# Editing a nanobody against a DUF2500 family protein

The target is a DUF2500 family protein from Lachnospiraceae: MTICYIYVSFIISKIKKKEGKIMKLTMNANYLNRESKPGIKDPNKINYTVLFMQGTDTVTLYTTEQVFNNLEIVPPMTECKVSLDYNSQYRSLRLMDVQPIKK

The starting nanobody, numbered sequentially along its chain, is: QVQLVESGGGLVQAGGSLRLSCAASGSIDEIEYMGWYRQAPGKQRDFLAVISSDGNANYADSVKGRFTISRDNAKNTAYLQMNSLKVEDTAVYYCAALAYSGSWTLYWGQGTQVTVSS

Computed backbone of the complex, before any changes:
Amino acid sequence: MTICYIYVSFIISKIKKKEGKIMKLTMNANYLNRESKPGIKDPNKINYTVLFMQGTDTVTLYTTEQVFNNLEIVPPMTECKVSLDYNSQYRSLRLMDVQPIKK
Amino acid sequence: QVQLVESGGGLVQAGGSLRLSCAASGSIDEIEYMGWYRQAPGKQRDFLAVISSDGNANYADSVKGRFTISRDNAKNTAYLQMNSLKVEDTAVYYCAALAYSGSWTLYWGQGTQVTVSS
């Protein structure tokens, strides 16, 4: 095993360490609405949020532009499978995918 | 990778009817929603109607009772029947579809002009 293989393994380990605090979570929830707002600290940055409901509980989640755009056509109160990334280092959730549930 | 092509637009007198079609083609595994929007010059794009793969339709209040959305899942095609057209309905009409082709993406057509004359 040459120095080349050891060096490549070391680089791969560093990449995994930077990514390694993400937990993948899912839930079912009803889609209510979405918003886009300029960032408070940087008005040129757009923040995308989506509101979901489970029973009487609601949650607002930050998301990507792609997921925000996909939701334009989804009717309010549609039940969805919601995919989240939980970053344990920053203790934050991000909405990563929304899939309307077929009935 | 997915293309939407609208057809059926044109010039019509107020009180008349038009039927728009939107055919989806390309590498399509699934289409959950198809919908219609419109945009008049200088205005934002307005939602009109959406239909799910199981046939459930939702409409904007401004067109409820006058417009009917339908779809043919075998043809990956949506239709918008527009009755009792008004001059205010003059706009470019866009089809949209939420489709899976490796990932879920909302695709847009290029638009078709509808002009309602008095």

All structures and changes in binding described here come from computation, not measurement.

## CDR3 beside the target's helix

What does Leu98→Ile do in the binder's CDR3? It is predicted to impair binding severely. Leu98 rests against the target's Asn70, in a helix, and Ile73, just beyond it, whereas the mutant cannot be placed reliably. Isoleucine branches closer to the backbone, which may crowd this spot. The starting design remains the parent, the best design so far and the base for the next edit.

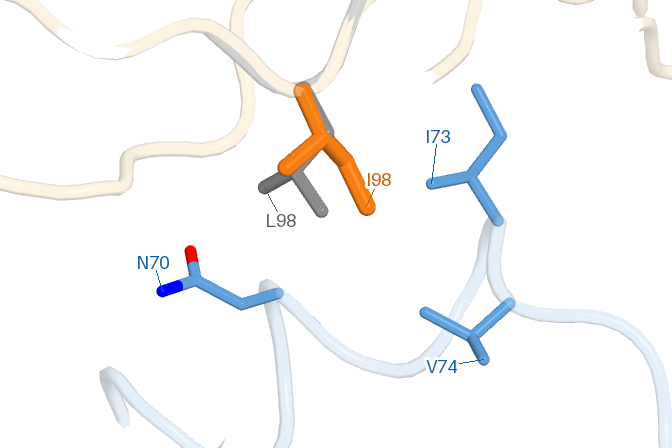
Leu98→Ile on the parent's pose near target Asn70, Ile73 and Val74, with the old side chain gray, the new one orange and target residues blue. Throughout, dashed lines are the polar contacts of just the one model drawn; the discussion ignores those that don't recur across predictions.

How does Leu106→Lys fare, further along CDR3? Predicted affinity decreases sharply, and the edit is dropped. Leu106 hydrogen-bonds through its backbone to target Asn70 and leans on Ile73. No dependable complex emerges with lysine, perhaps because its charge is costly beside that hydrophobic residue.

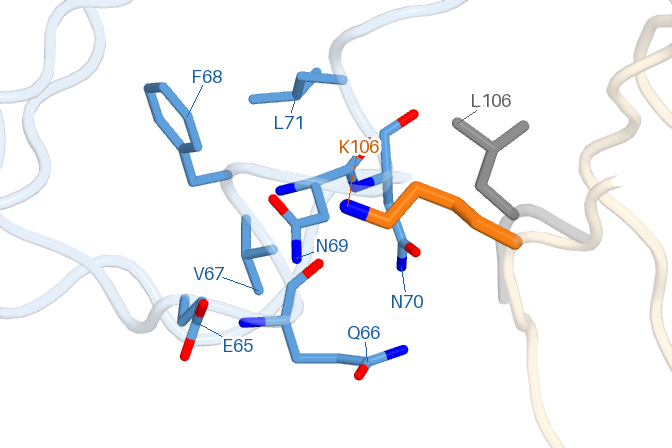
Leu106→Lys on the parent's pose, beside target residues Glu65 through Leu71.

What about an aromatic ring, with Leu98→Phe? The calculation strongly disfavors it, so leucine stays. A definite binding arrangement is again lost. Phenylalanine is hydrophobic like leucine, so the likely difficulty is fitting its bulk against the target's Asn70 and Ile73.

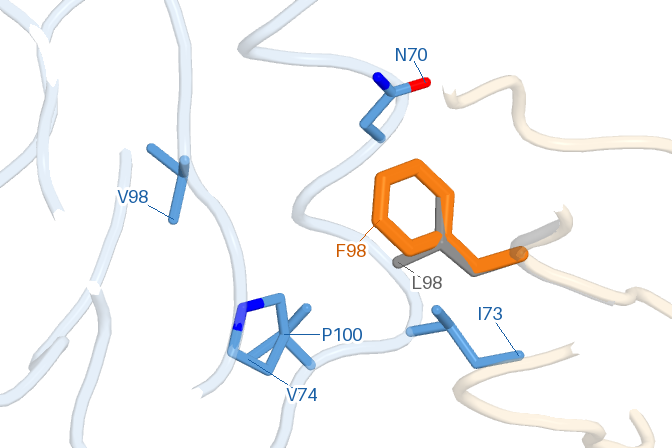
Leu98→Phe on the parent's pose, near target Asn70, Ile73, Val74, Val98 and Pro100.

## CDR1, CDR2 and the target's prolines and lysines

What happens with Glu32→Tyr/Tyr33→Phe in CDR1? The pair is predicted to improve binding and becomes the parent. Where Glu32 meets only the target's Pro100, Tyr32 also reaches Ile101 and Lys102 and hydrogen-bonds to the Ile101 backbone. Phe33 keeps the old tyrosine's contacts with target Ile73, Val74, Pro75 and Pro100, and adds Thr78. Binder Asp54 also gains a hydrogen bond to the backbone of target Lys103. Aromatic rings plausibly suit this largely nonpolar surface, but neither edit can be credited alone.

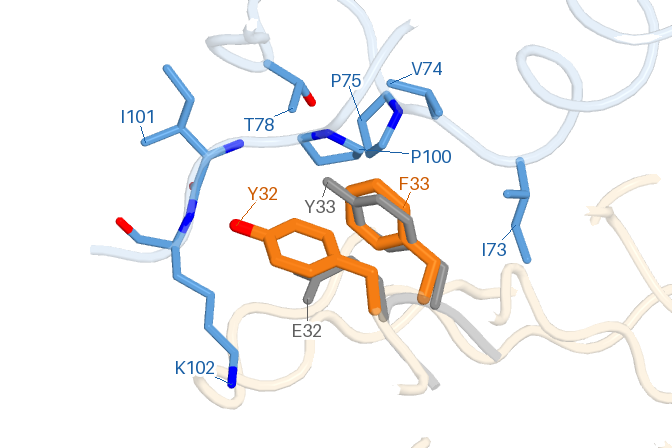
Glu32→Tyr/Tyr33→Phe with target Ile73, Val74, Pro75, Thr78, Pro100, Ile101 and Lys102.

How does Gly35→Lys, also in CDR1, compare? It is inferior by the score and is set aside. Gly35 only grazes the target's Ile73. The mutant docks differently, with Lys35 forming a salt bridge to target Asp57 and a hydrogen bond to the Thr56 backbone. A long side chain probably has no room in the original arrangement.

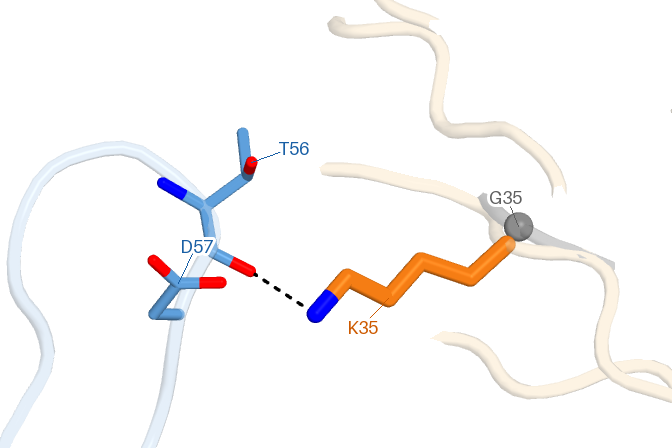
Gly35→Lys near target Thr56 and Asp57, with the parent laid onto the mutant's pose.

What is the effect of Asn58→Thr in CDR2? Predicted affinity is about the same, and the parent stands. Asn58 lies against the target's Pro75, while the shorter threonine merely brushes it, suggesting that this contact contributes little.

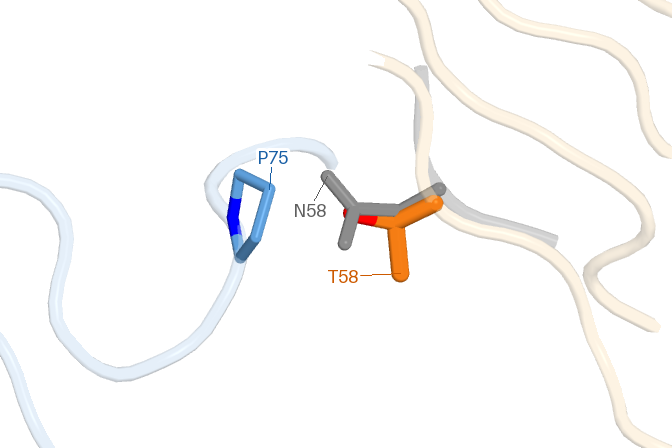
Asn58→Thr beside target Pro75.

Where does Ser53→Tyr, in the same loop, lead? The predicted effect is positive, and this mutant takes over as parent. Ser53 hardly reaches the target's Lys102, but Tyr53 lies against it and hydrogen-bonds to the backbone of target Lys103, while binder Asp54 loses its bond to that backbone. Since one hydrogen bond replaces another, the gain may come from the ring covering the hydrocarbon stretch of Lys102.

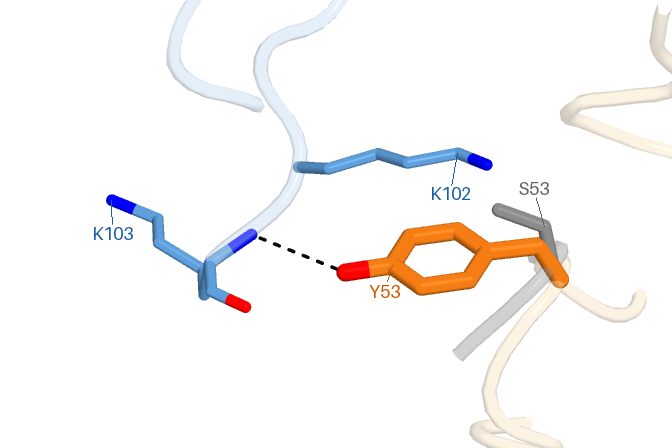
Ser53→Tyr with target Lys102 and Lys103.

What does Asn58→Thr do now that Tyr53 is present? The calculation again shows no real preference, so asparagine stays. In this background, both side chains only skim the target's Pro75.

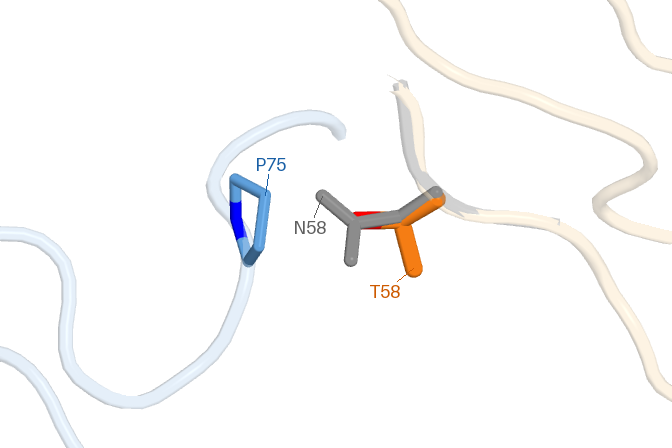
Asn58→Thr next to target Pro75, in the Tyr53 background.

## CDR3 and CDR1 around the target's Ile73 and Lys102

What follows from removing a side chain with Leu98→Gly? Predicted affinity increases, and the edit is carried forward. In this parent, Leu98 contacts the target's Asn70, Ile73 and Pro100, whereas glycine keeps only a faint touch on Ile73.

The gains lie elsewhere in CDR3. Binder Tyr100 now hydrogen-bonds to target Asp97 and takes over contact with Gln99 from binder Trp104, which gains a hydrogen bond to the backbone of target Asn70. Binder Tyr32 gives up its hold on target Ile101. Together with the isoleucine and phenylalanine results, this suggests a cramped position, where removing bulk lets the loop settle against the target.

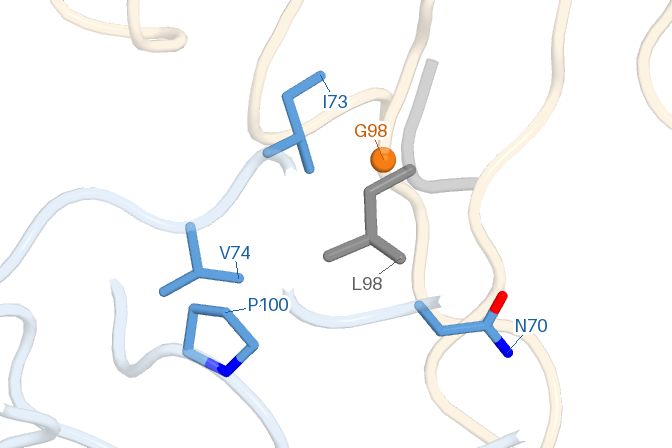
Leu98→Gly with target Asn70, Ile73, Val74 and Pro100.

How does the binder respond to Asp29→Ser in CDR1? The predicted effect is neutral, and the edit is not kept. Neither residue has a lasting contact with the target, so the lost charge appears to matter little.

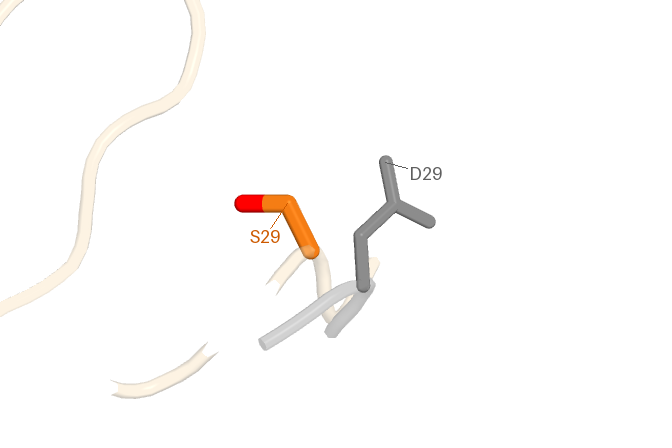
Asp29→Ser, with no target residue close enough to be drawn.

What about Gly35→Met? It is heavily disfavored by the calculation and discarded. Glycine sits just within reach of the target's Ile73, and with methionine no convincing complex forms. Both a charged and an uncharged long side chain have now fared poorly here, which points to lack of space.

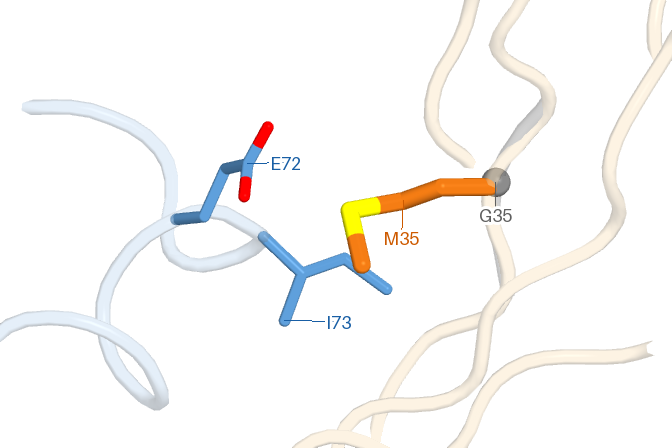
Gly35→Met on the parent's pose, near target Glu72 and Ile73.

What comes of Glu30→Gln/Ser103→Thr, spanning CDR1 and CDR3? The predicted effect is strongly negative, and neither edit is retained. In the parent, Glu30 lies against the target's Lys102 and forms a salt bridge with it, while Ser103 lightly touches target Asp97. The mutant's placement is uncertain. Neutral glutamine cannot make that salt bridge, but threonine's extra methyl group could also be responsible.

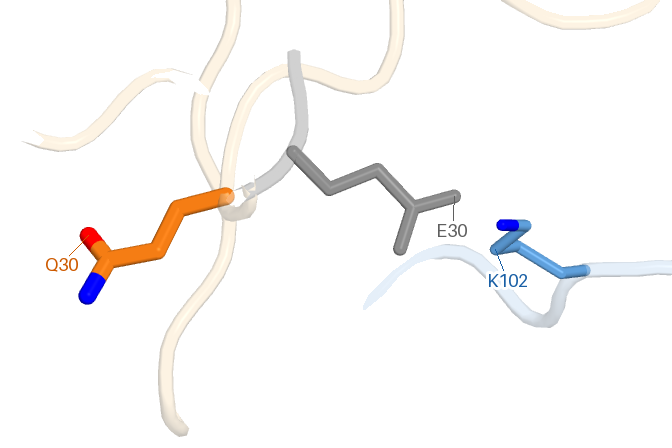
The Glu30→Gln edit of the pair on the parent's pose, beside target Lys102.

How does Tyr32→Gly in CDR1 turn out? Predicted affinity decreases steeply, so tyrosine stays. Its ring covers the target's Pro100 and Lys102, and the glycine mutant has no well-defined docking position. Even the original glutamate reached Pro100, so this position probably needs a side chain to fill the gap, and glycine may also loosen the loop.

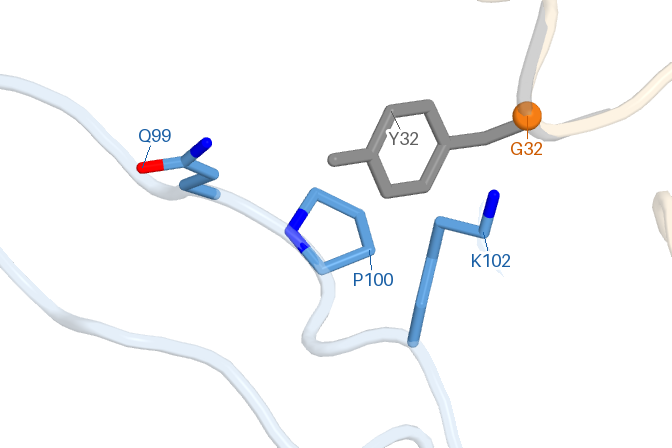
Tyr32→Gly on the parent's pose, near target Gln99, Pro100 and Lys102.

## CDR3 between the target's helix and strand

What does Thr105→Tyr change? The mutant is about level with the parent by the score and is not adopted. Threonine brushes the target's Asn70, and tyrosine only adds a similarly light touch on Gln66. Elsewhere, binder Tyr37 gains a hydrogen bond to the backbone of target Glu72, and binder Asp54 forms a salt bridge with target Lys103. The contacts do not explain why these additions bring no benefit.

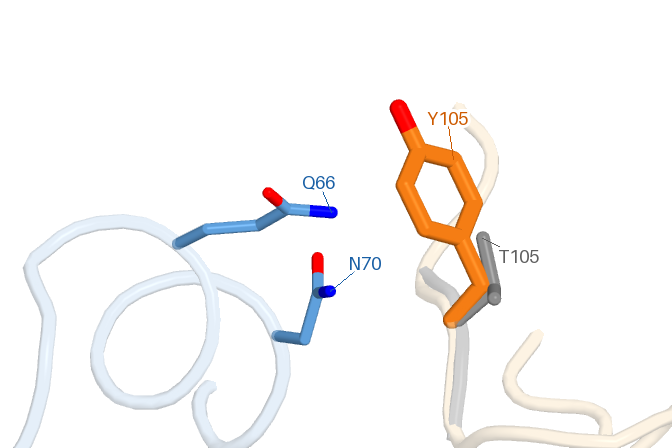
Thr105→Tyr with target Gln66 and Asn70.

How does a larger ring fare in Tyr100→Trp? Predicted affinity barely moves, and tyrosine is retained. Tyr100 hydrogen-bonds to the target's Asp97 and rests on Gln99, while tryptophan lies across both without that bond. Binder Tyr37 gains a hydrogen bond to the backbone of target Glu72, and binder Trp104 loses touch with target Val98. The gains and losses may simply cancel.

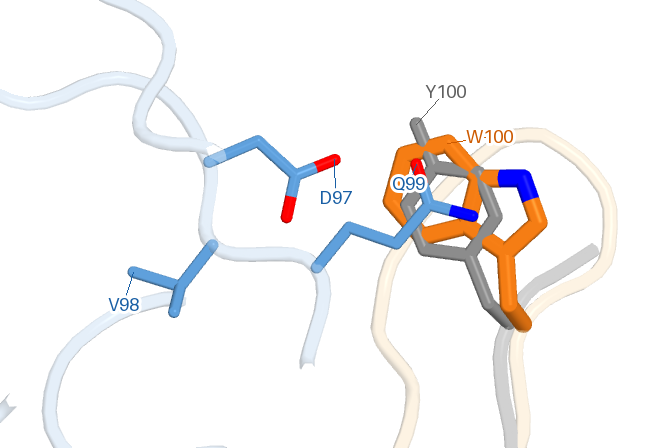
Tyr100→Trp with target Asp97, Val98 and Gln99.

And a smaller ring, in Trp104→Phe? The calculation rates the two about equally, leaving the parent in place. Both residues hydrogen-bond through their backbone to the target's Asn70 and Asp97, and both nestle against Asn70, Val74, Val98 and Pro100. Phenylalanine lacks tryptophan's side-chain bond to the Asn70 backbone but adds contact with Ile73, and binder Tyr100 loses its bond to target Asp97. The backbone bonds and an aromatic ring seem to be enough here.

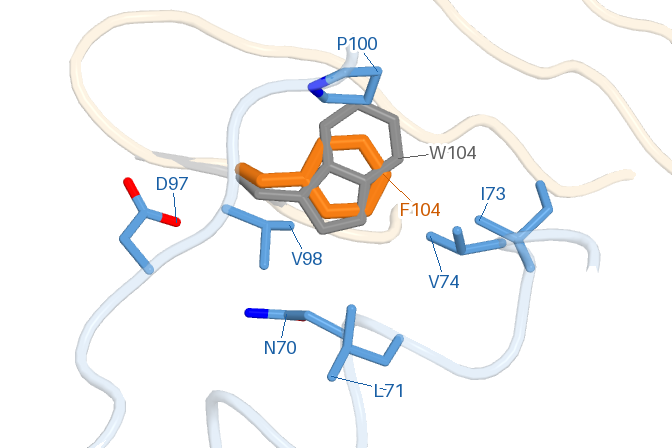
Trp104→Phe with target Asn70, Leu71, Ile73, Val74, Asp97, Val98 and Pro100.

What happens with Leu106→Ala? It is predicted to leave binding essentially unchanged and is not taken forward. Alanine preserves the backbone hydrogen bond and contact with the target's Asn70 but no longer reaches Ile73. Binder Tyr37 and Trp104 move onto Ile73 instead, and Tyr37 also bonds to the backbone of target Glu72, while binder Glu30 sits less closely against target Lys102. Leucine's bulk thus looks dispensable, supporting the idea that the earlier lysine suffered from its charge or length.

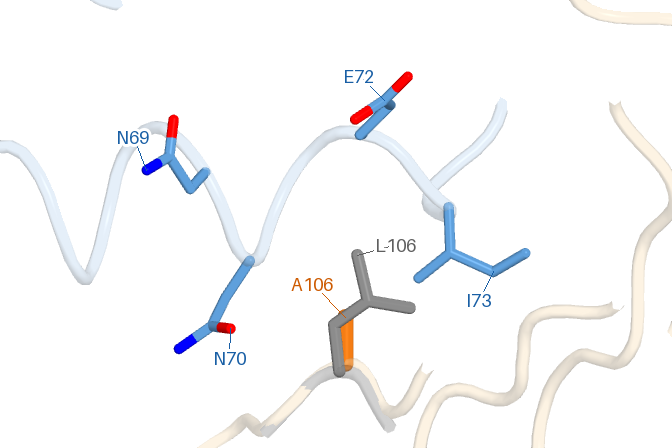
Leu106→Ala with target Asn69, Asn70, Glu72 and Ile73.

What does Ser103→Glu do in the same loop? It is far inferior by the score and is dropped. Ser103 sits at the edge of the target's Asp97, and the mutant yields no trustworthy complex. A larger, negatively charged side chain may crowd or repel that aspartate.

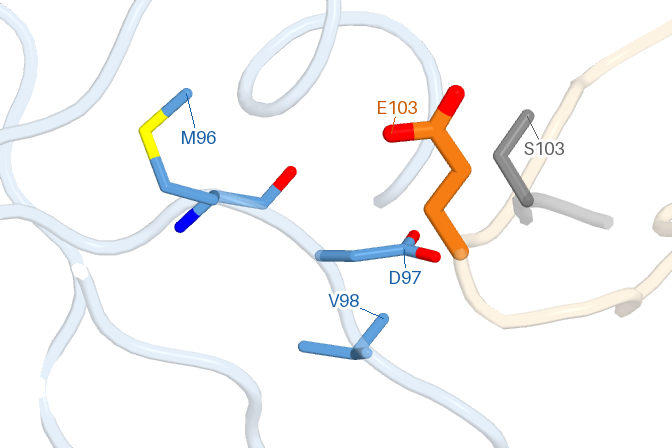
Ser103→Glu on the parent's pose, near target Met96, Asp97 and Val98.

## The interface as a whole

The best design carries Glu32→Tyr/Tyr33→Phe/Ser53→Tyr/Leu98→Gly. It is predicted to bind far better than the starting nanobody, and its interface is modelled with confidence.

Its sequence is: QVQLVESGGGLVQAGGSLRLSCAASGSIDEIYFMGWYRQAPGKQRDFLAVISYDGNANYADSVKGRFTISRDNAKNTAYLQMNSLKVEDTAVYYCAAGAYSGSWTLYWGQGTQVTVSS

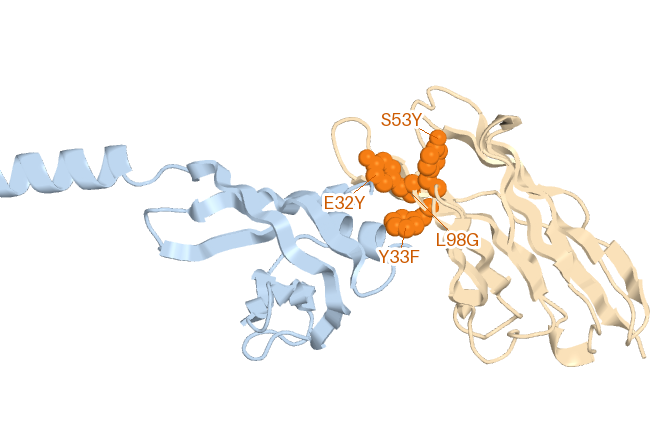
The final complex, with the target pale blue, the binder pale orange and the side chains that differ from the start as orange spheres.

The predictions favor aromatic side chains over the target's hydrophobic residues and along Lys102. Binder Phe33 covers target Ile73, Val74, Pro75, Thr78 and Pro100, while binder Tyr32 and Tyr53 flank Lys102, which also pairs with binder Glu30. From the framework, Tyr37 and Trp108 lie against target Glu72 and Arg45 forms a salt bridge with it, though no edit tests these residues.

In CDR3, the predictions favor glycine at position 98, apparently so that the backbone at 104 and 106 can hold target Asn70, with 104 also bonding to Asp97. Position 100 accepts tyrosine or tryptophan, 104 accepts tryptophan or phenylalanine, and 106 accepts leucine or alanine. The edits tried at 29, 58 and 105 make little predicted difference.

The calculation disfavors long side chains at binder position 35, branching near the backbone or a ring at 98, glycine at 32, lysine at 106 and glutamate at 103. It also argues for keeping Glu30 and Ser103, since changing them together is predicted to be very costly.